A binder for this site on a response regulator from Hyphomicrobiales has to handle two kinds of chemistry at once. The largely helical surface exposes aliphatic and aromatic side chains, which are favorable to bury, beside acidic groups, which are costly to take out of water without a polar partner.

Target sequence: MNALLRLVPAGPPRRAGHIASKTTTEQPGNGHQRPSTVLVVEDEILIRMPVADYLRDCGYRVLEASNAAEAQALFRASEPIEIVFSDVNMPGGMNGFALAQWVRQEYPDVRIILTSGIASTARNAEQVCAEGSFLEKPYSYEALAAHIKRLLAAGV

The starting design is a 65-residue minibinder with two helices joined by a loop: MTEEEKEEIEKYQYKEYRKIYKRFKRAKKGLDVSSKEYLKEFEKRLKDVRKLRKEVEEMMKELSQ

The two are predicted to dock like this:
């Protein structure tokens, strides 16, 4: 359950107060507030870490999970997550779809982006996500970042 | 493969990715994430990551006998 949290040994931020010392982002934003949090769900380390690091460079706080159970544990730990970005095709069957449905039921304010290389999956993902989104493979990291921006701005 | 071997491969992936990312951090210094120059350096990193993935696949194949 908790092993994924150790796969990113980027030294835990110290206690909770340590977030308040997030000083030195070169990002100009309104950086006094905590950045929006994106949860990346992907079982391959060498796919997950590059995406997570790119999003961190964009100014997001990024949490990583290698499967749906680890993602659920992060939600249950009361992490303030605004967006989930998940591969549909994870070990254990339709874990990406199942995770998306669970998030919609339990955390309706959270936005969901699913990714897959199968076009018929895109139609199914839209039905499951409703307000969420689907990003067909291959996608550029720029497209992912733009998509996240749009979802976070939704309701404006 | 044994559980110990799986753990060793995971540690290797982390170690090698950190090396790749460290080189990228130096190269991207001062570059805006939206810039073409940043994306060009990022693509170089992705190529290194793909090469590492192939290497790991070969290691797993060898350990599986």
């Amino acid at each position: 359950m908790n092993a994924l949290l150790r796969l990113v040994p980027a030294g835990p931020p110290r206690r909770a107060g340590h977030i308040a010392s997030k000083t030195t982002t070169e990002q100009p934003g309104n950086g006094h507030q905590r950045p929006s949090t994106v949860l990346v769900v992907e079982d391959e380390i060498l796919i997950r870490m590059p995406v997570a690091d790119y999003l961190r460079d964009c100014g997001y706080r990024v949490l990583e999970a290698s499967n749906a159970a680890e993602a659920q544990a992060l939600f249950r730990a009361s992490e303030p997550i605004e967006i989930v970005f998940s591969d549909v095709n994870m070990p254990g069957g339709m874990n990406g779809f199942a995770l998306a449905q669970w998030v919609r039921q339990e955390y309706p304010d959270v936005r969901i982006i699913l990714t897959s290389g199968i076009a018929s999956t895109a139609r199914n993902a839209e039905q499951v996500c409703a307000e969420g989104s689907f990003l067909e493979k291959p996608y550029s990291y720029e497209a992912l970042a733009a998509h996240i921006k749009r979802l976070l701005a939704a309701g404006v | 493969m044994t559980e110990e071997e799986k753990e060793e491969i995971e540690k290797y992936q982390y170690k090698e990715y950190r090396k790749i990312y460290k080189r990228f951090k130096r190269a991207k210094k001062g570059l805006d994430v939206s810039s073409k120059e940043y994306l060009k350096e990022f693509e170089k990193r992705l190529k290194d990551v793909r090469k590492l993935r192939k290497e790991v696949e070969e290691m797993m194949k060898e350990l599986s006998q």

All structures and binding outcomes here are computed predictions, not laboratory measurements. Each step mutates the binder and compares the result with the parent sequence, the best design up to that point.

## Step 1: positions 38 and 46

With p.Tyr38Met+p.Leu46Arg, predicted binding is weaker. In the parent's second helix, Tyr38 lies against target Tyr54 and hydrogen-bonds to Asp57, while binder Leu46 rests on target Pro50 and Tyr141. The variant has no reliable pose. Losing the hydroxyl or putting a charge in a nonpolar contact could each be responsible.

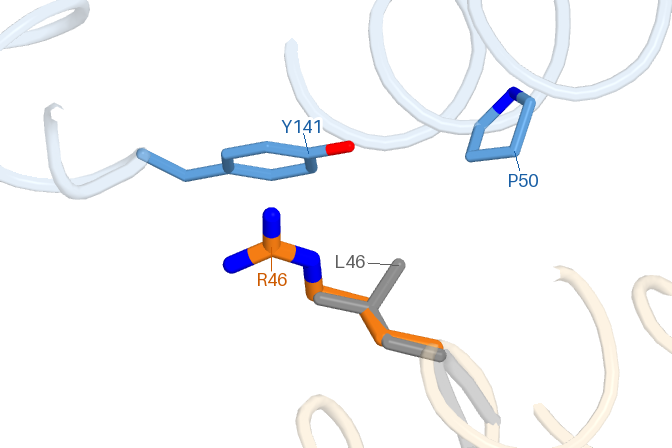
Overlay of p.Leu46Arg on the parent pose near target Pro50 and Tyr141, with the old side chain gray, the new one orange and target residues blue. Dashes in these pictures mark polar contacts in a single prediction; the text goes by what most predictions agree on, which may be fewer bonds.

## Step 2: position 52

The p.Leu52Tyr variant is inferior by the score. Binder Leu52, in the second helix, touches target Leu46, and with tyrosine there the complex cannot be placed confidently. A rigid ring with a polar tip may fit this aliphatic contact poorly.

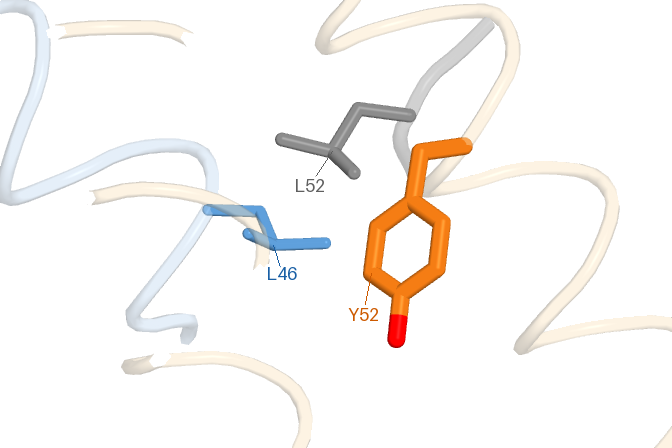
The p.Leu52Tyr mutation beside target Leu46.

## Step 3: positions 14 and 38

Predicted binding is much weaker for p.Tyr14Ala+p.Tyr38Arg. Tyr14, in the binder's first helix, covers target Pro9 and Met49, which alanine is probably too short to do. Arginine could in principle pair with target Asp57, but it lacks the ring that Tyr38 lays on target Tyr54. No dependable pose emerges, and the two effects cannot be separated.

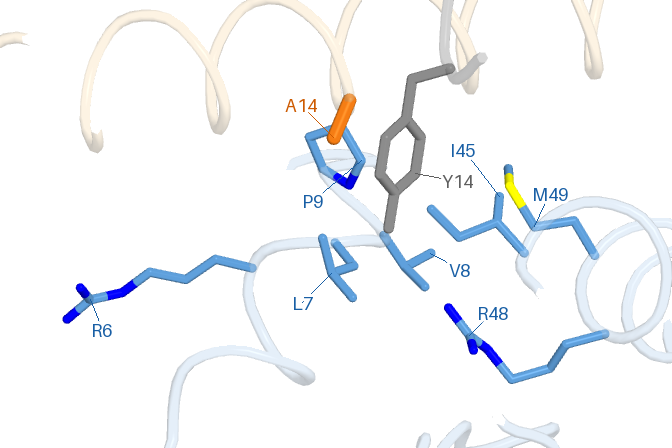
Overlay of p.Tyr14Ala on the parent pose, near target Pro9, Ile45, Arg48 and Met49.

## Step 4: position 17

The single mutation p.Tyr17Trp is far inferior by the score. From the first helix, Tyr17 contacts target Leu46, Met49, Pro50 and Asp53, and hydrogen-bonds to that aspartate. The variant's pose is uncertain, but tryptophan's wider ring and differently placed donor plausibly disturb both roles.

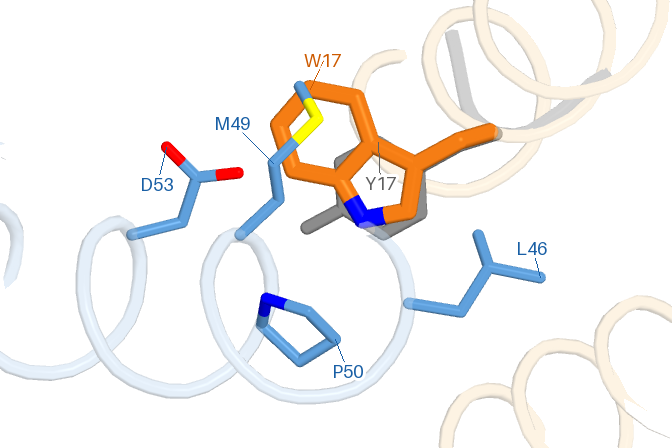
Overlay of p.Tyr17Trp on the parent pose, among target Leu46, Met49, Pro50 and Asp53.

## Step 5: position 13

For p.Gln13Asn, predicted binding is much weaker. Gln13 reaches from the first helix to target Leu46, whereas the variant yields no trustworthy pose. Asparagine keeps the amide but is one methylene shorter and less favorable in helices, so reach or helix stability may suffer.

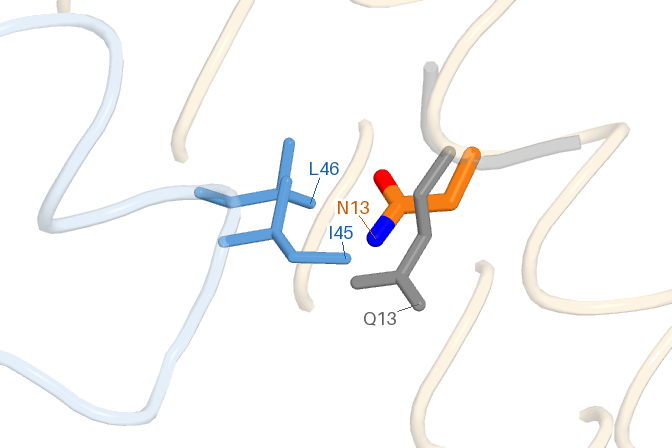
Overlay of p.Gln13Asn on the parent pose, by target Ile45 and Leu46.

## Step 6: positions 17 and 28

Combining p.Tyr17Lys+p.Lys28Ser leaves the design far inferior by the score. The binder gives up the Tyr17 ring, along with the first-helix lysine that forms a salt bridge to target Asp57. Serine is short and uncharged, and lysine is a poor cover for nonpolar surface. With no settled pose, either loss may matter.

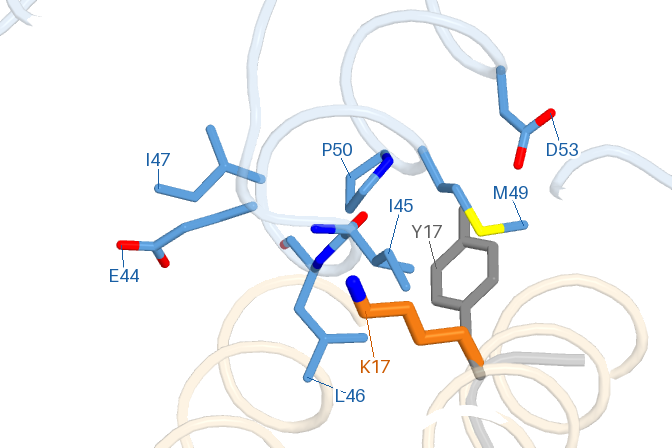
Overlay of p.Tyr17Lys on the parent pose, near target Leu46, Met49, Pro50 and Asp53.

## Step 7: position 21

With p.Tyr21Lys, predicted binding is much stronger. Tyr21, in the first helix, leans on target Asp53 and hydrogen-bonds to Asp57. Lysine gives up that bond but keeps the Asp53 contact and adds a salt bridge to it, so a positive charge appears to suit this acidic patch. Hydrogen bonds also appear from binder Tyr14 to target Arg48 and from binder Tyr17 to the target's Met49 backbone. This variant becomes the parent sequence.

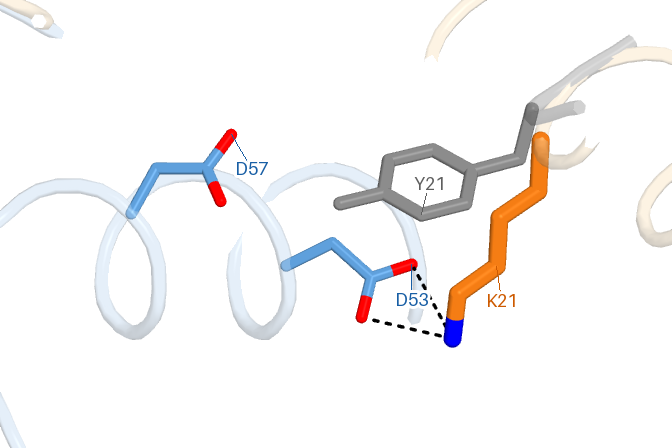
The p.Tyr21Lys mutation with target Asp53 and Asp57.

## Step 8: positions 13 and 14

Against the new parent, p.Gln13Arg+p.Tyr14Ala is far inferior by the score. Binder Tyr14 now lies on target Ile45 and Met49 while bonding to Arg48, and alanine removes both ring and hydroxyl. Replacing Gln13 also brings a charge near target Leu46. The pose is unreliable, and although both variants with Ala14 fare badly, neither tests it alone.

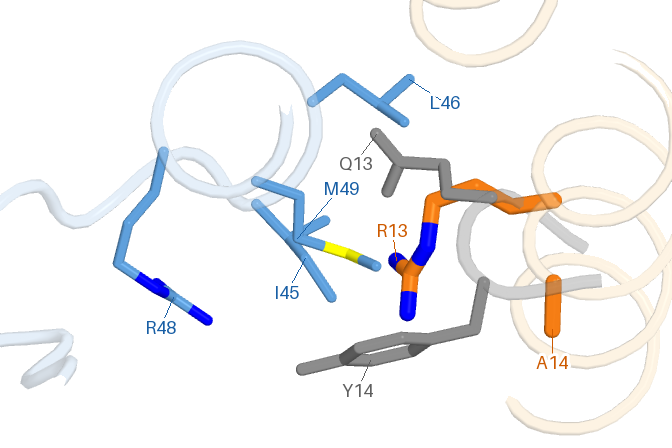
The p.Gln13Arg+p.Tyr14Ala mutations near target Ile45, Leu46, Arg48 and Met49.

## Step 9: positions 10 and 42

Predicted binding is essentially unchanged by p.Glu10Val+p.Phe42Trp. In the first helix, valine touches target Ile45 as glutamate does. In the second, tryptophan keeps the phenylalanine's contacts with target Tyr54 and Tyr141 and extends to Pro50 and Asp53, while binder Tyr17 loses its backbone hydrogen bond. The broader contact brings no net gain, and the parent stays.

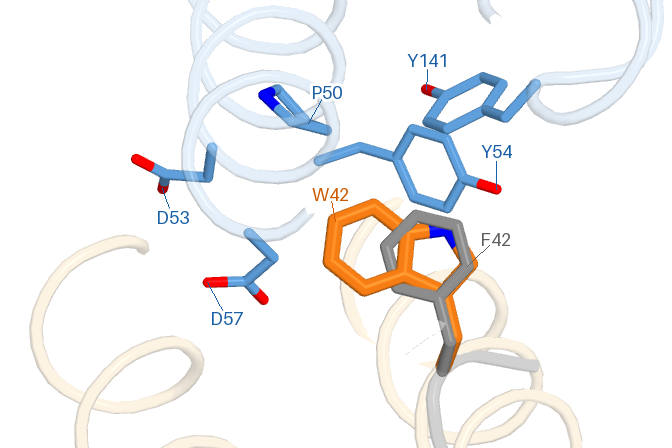
The p.Phe42Trp mutation among target Pro50, Asp53, Tyr54 and Tyr141.

## Step 10: position 33

After p.Val33Lys, predicted binding is much weaker. Val33, in the binder's loop, nestles against target Asp57 and Cys58. Lysine trades this for a hydrogen bond to the Asp57 backbone. Binder Lys28 stops packing against Asp57, and the hydrogen bonds gained in step 7 vanish. The compact valine may help seat the whole binder, so nearby acid alone does not justify a lysine.

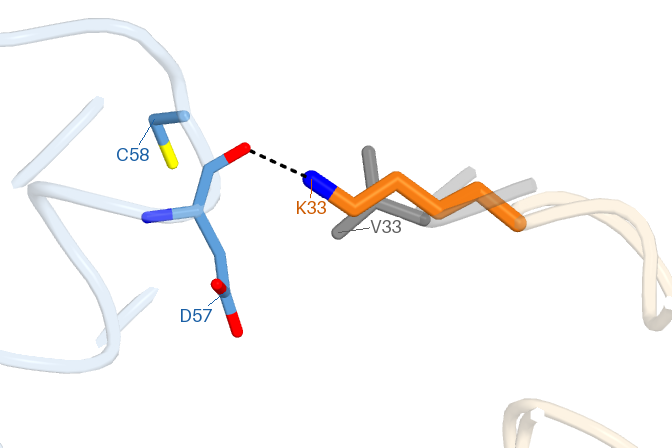
The p.Val33Lys mutation beside target Asp57 and Cys58.

## Step 11: positions 11 and 39

The pair p.Lys11Ala+p.Leu39Met is superior by the score. In the second helix, Leu39 only grazes target Glu142, whereas the longer, flexible methionine settles against it. Position 11 has no stable target contact with either residue, though alanine may steady the first helix. The gain could come from either mutation, and it comes despite losing the bond from binder Tyr17 to the Met49 backbone and the salt bridge from binder Arg45 to target Asp53. Both mutations enter the parent sequence.

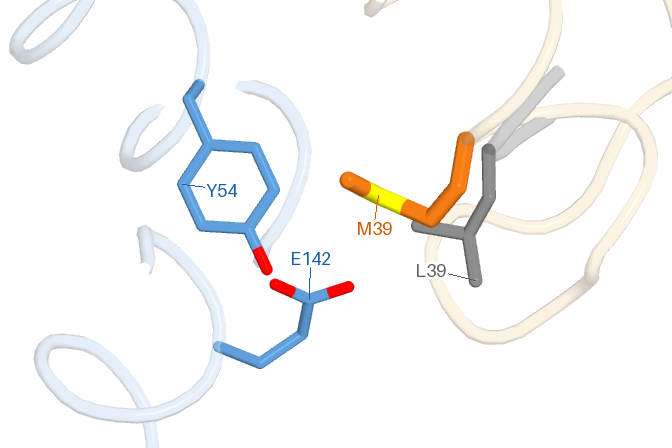
The p.Leu39Met mutation with target Tyr54 and Glu142.

## Step 12: position 25

The p.Lys25Arg variant is about level by the score. Neither side chain at this first-helix position engages the target persistently, and the charge is preserved. The parent is retained.

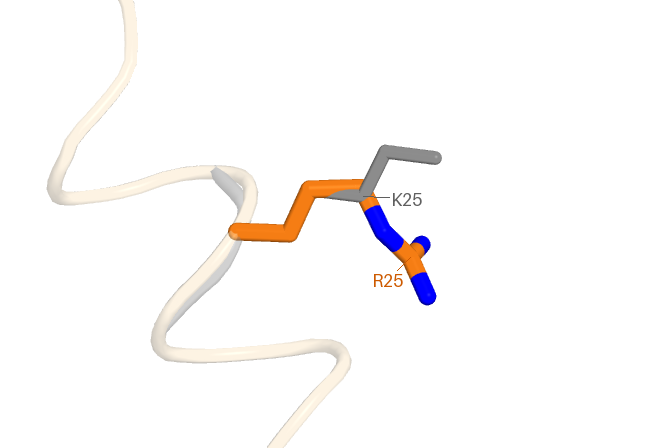
The p.Lys25Arg mutation, with no target residue close enough to draw.

## Step 13: position 10

Predicted binding is much weaker with p.Glu10Phe. Phenylalanine still touches target Ile45, and binder Arg45 regains its salt bridge to target Asp53, but binder Tyr14 loses its hydrogen bond to target Arg48. Since valine is tolerated here alongside Trp42, bulk seems a likelier cause than lost charge. The ring may nudge Tyr14, one helical turn away.

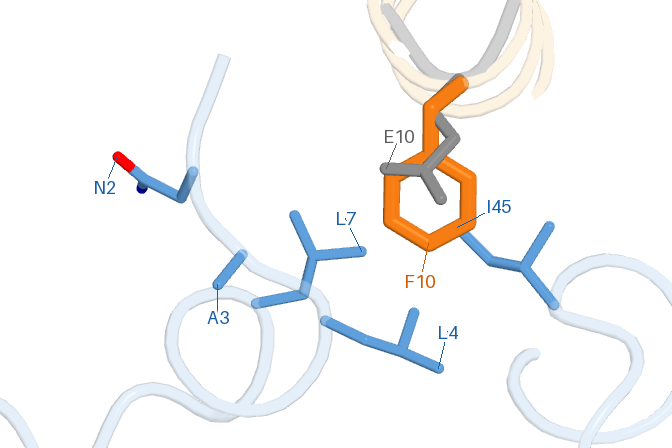
The p.Glu10Phe mutation near target Ile45 and the N-terminal residues Asn2, Ala3, Leu4 and Leu7.

## Step 14: position 61

With p.Lys61Arg, predicted binding hardly moves. This position near the end of the second helix makes no lasting target contact with either basic residue, and the mutation is not kept.

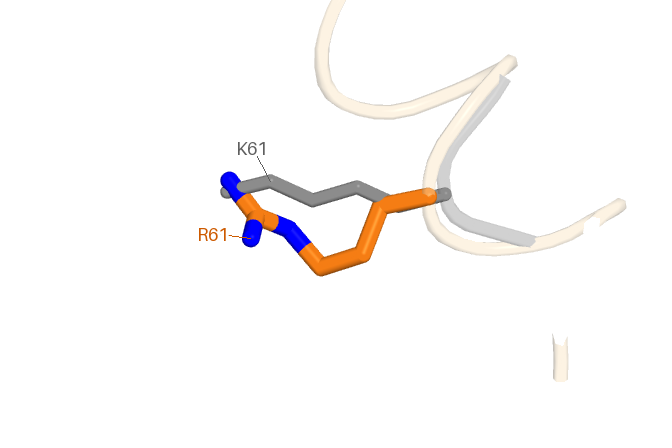
The p.Lys61Arg mutation, with no target residue within drawing range.

## Step 15: positions 17 and 49

By the score, p.Tyr17His+p.Val49Glu is far inferior. Histidine is shorter than Tyr17 and may fail to reach target Asp53. Glutamate puts a charge where Val49, in the second helix, meets the nonpolar target Leu46 and Pro50. No convincing pose remains, and either mutation could account for that.

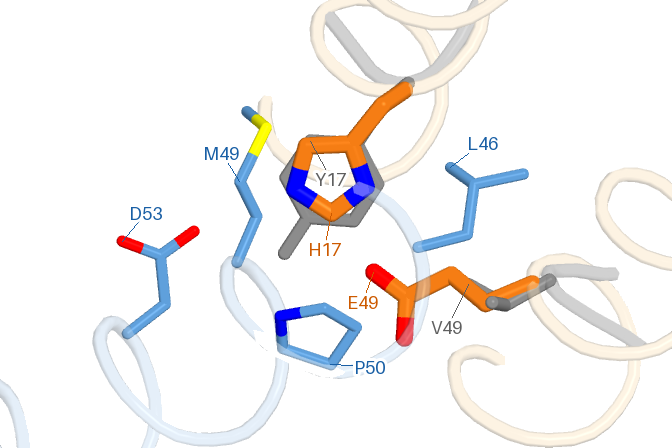
Overlay of p.Tyr17His+p.Val49Glu on the parent pose, around target Leu46, Met49, Pro50 and Asp53.

## Step 16: positions 29 and 64

Predicted binding stays about the same for p.Lys29Arg+p.Ser64Asn. Neither the loop position nor the one near the binder's C-terminus holds a steady target contact, before or after. The parent stands.

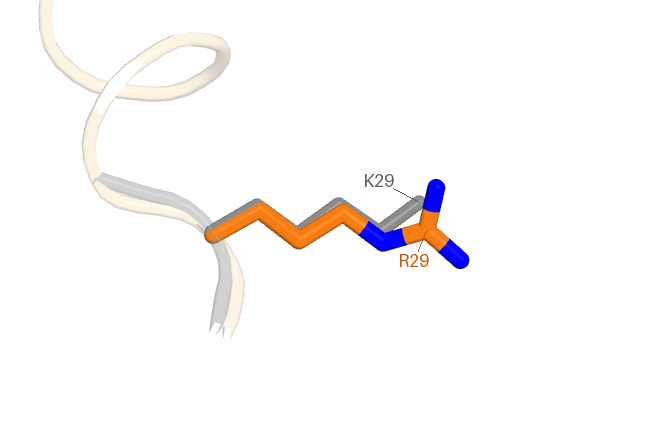
The p.Lys29Arg mutation, with no target residue near enough to show.

## What the predictions favor

The best design carries p.Lys11Ala+p.Tyr21Lys+p.Leu39Met, has a confidently modelled interface and is far superior to the start by the score: MTEEEKEEIEAYQYKEYRKIKKRFKRAKKGLDVSSKEYMKEFEKRLKDVRKLRKEVEEMMKELSQ

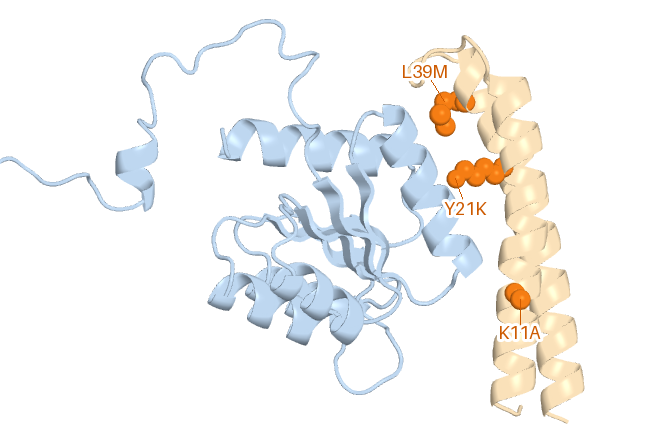
The final complex, with the target pale blue, the binder pale orange and side chains that differ from the start as orange spheres.

The predictions favor close nonpolar cover of the target's Ile45 to Pro50 stretch. Binder Tyr17 and Tyr14 provide it while hydrogen-bonding to target Asp53 and Arg48, supported by binder Gln13, Val49 and Leu52. Over target Tyr54 and Tyr141, the favored binder residues are Tyr38, an aromatic at 42 and Leu46. Several of these preferences rest only on paired mutations.

At the target's acids, the models favor well-placed positive charges. Binder Lys21 pairs with Asp53 and gives the largest predicted gain, while binder Lys28 pairs with Asp57 and the never-mutated Arg53 with Glu44. Compact Val33 suits the loop, and Met39 with Ala11 is favored as a pair.

The predictions argue against replacing the interface tyrosines at 14, 17 and 38, shortening Gln13, placing large rings at 10 or 52, or adding charge at the binder's packing positions 33, 46 and 49. Conservative swaps away from the interface offer no evident predicted benefit.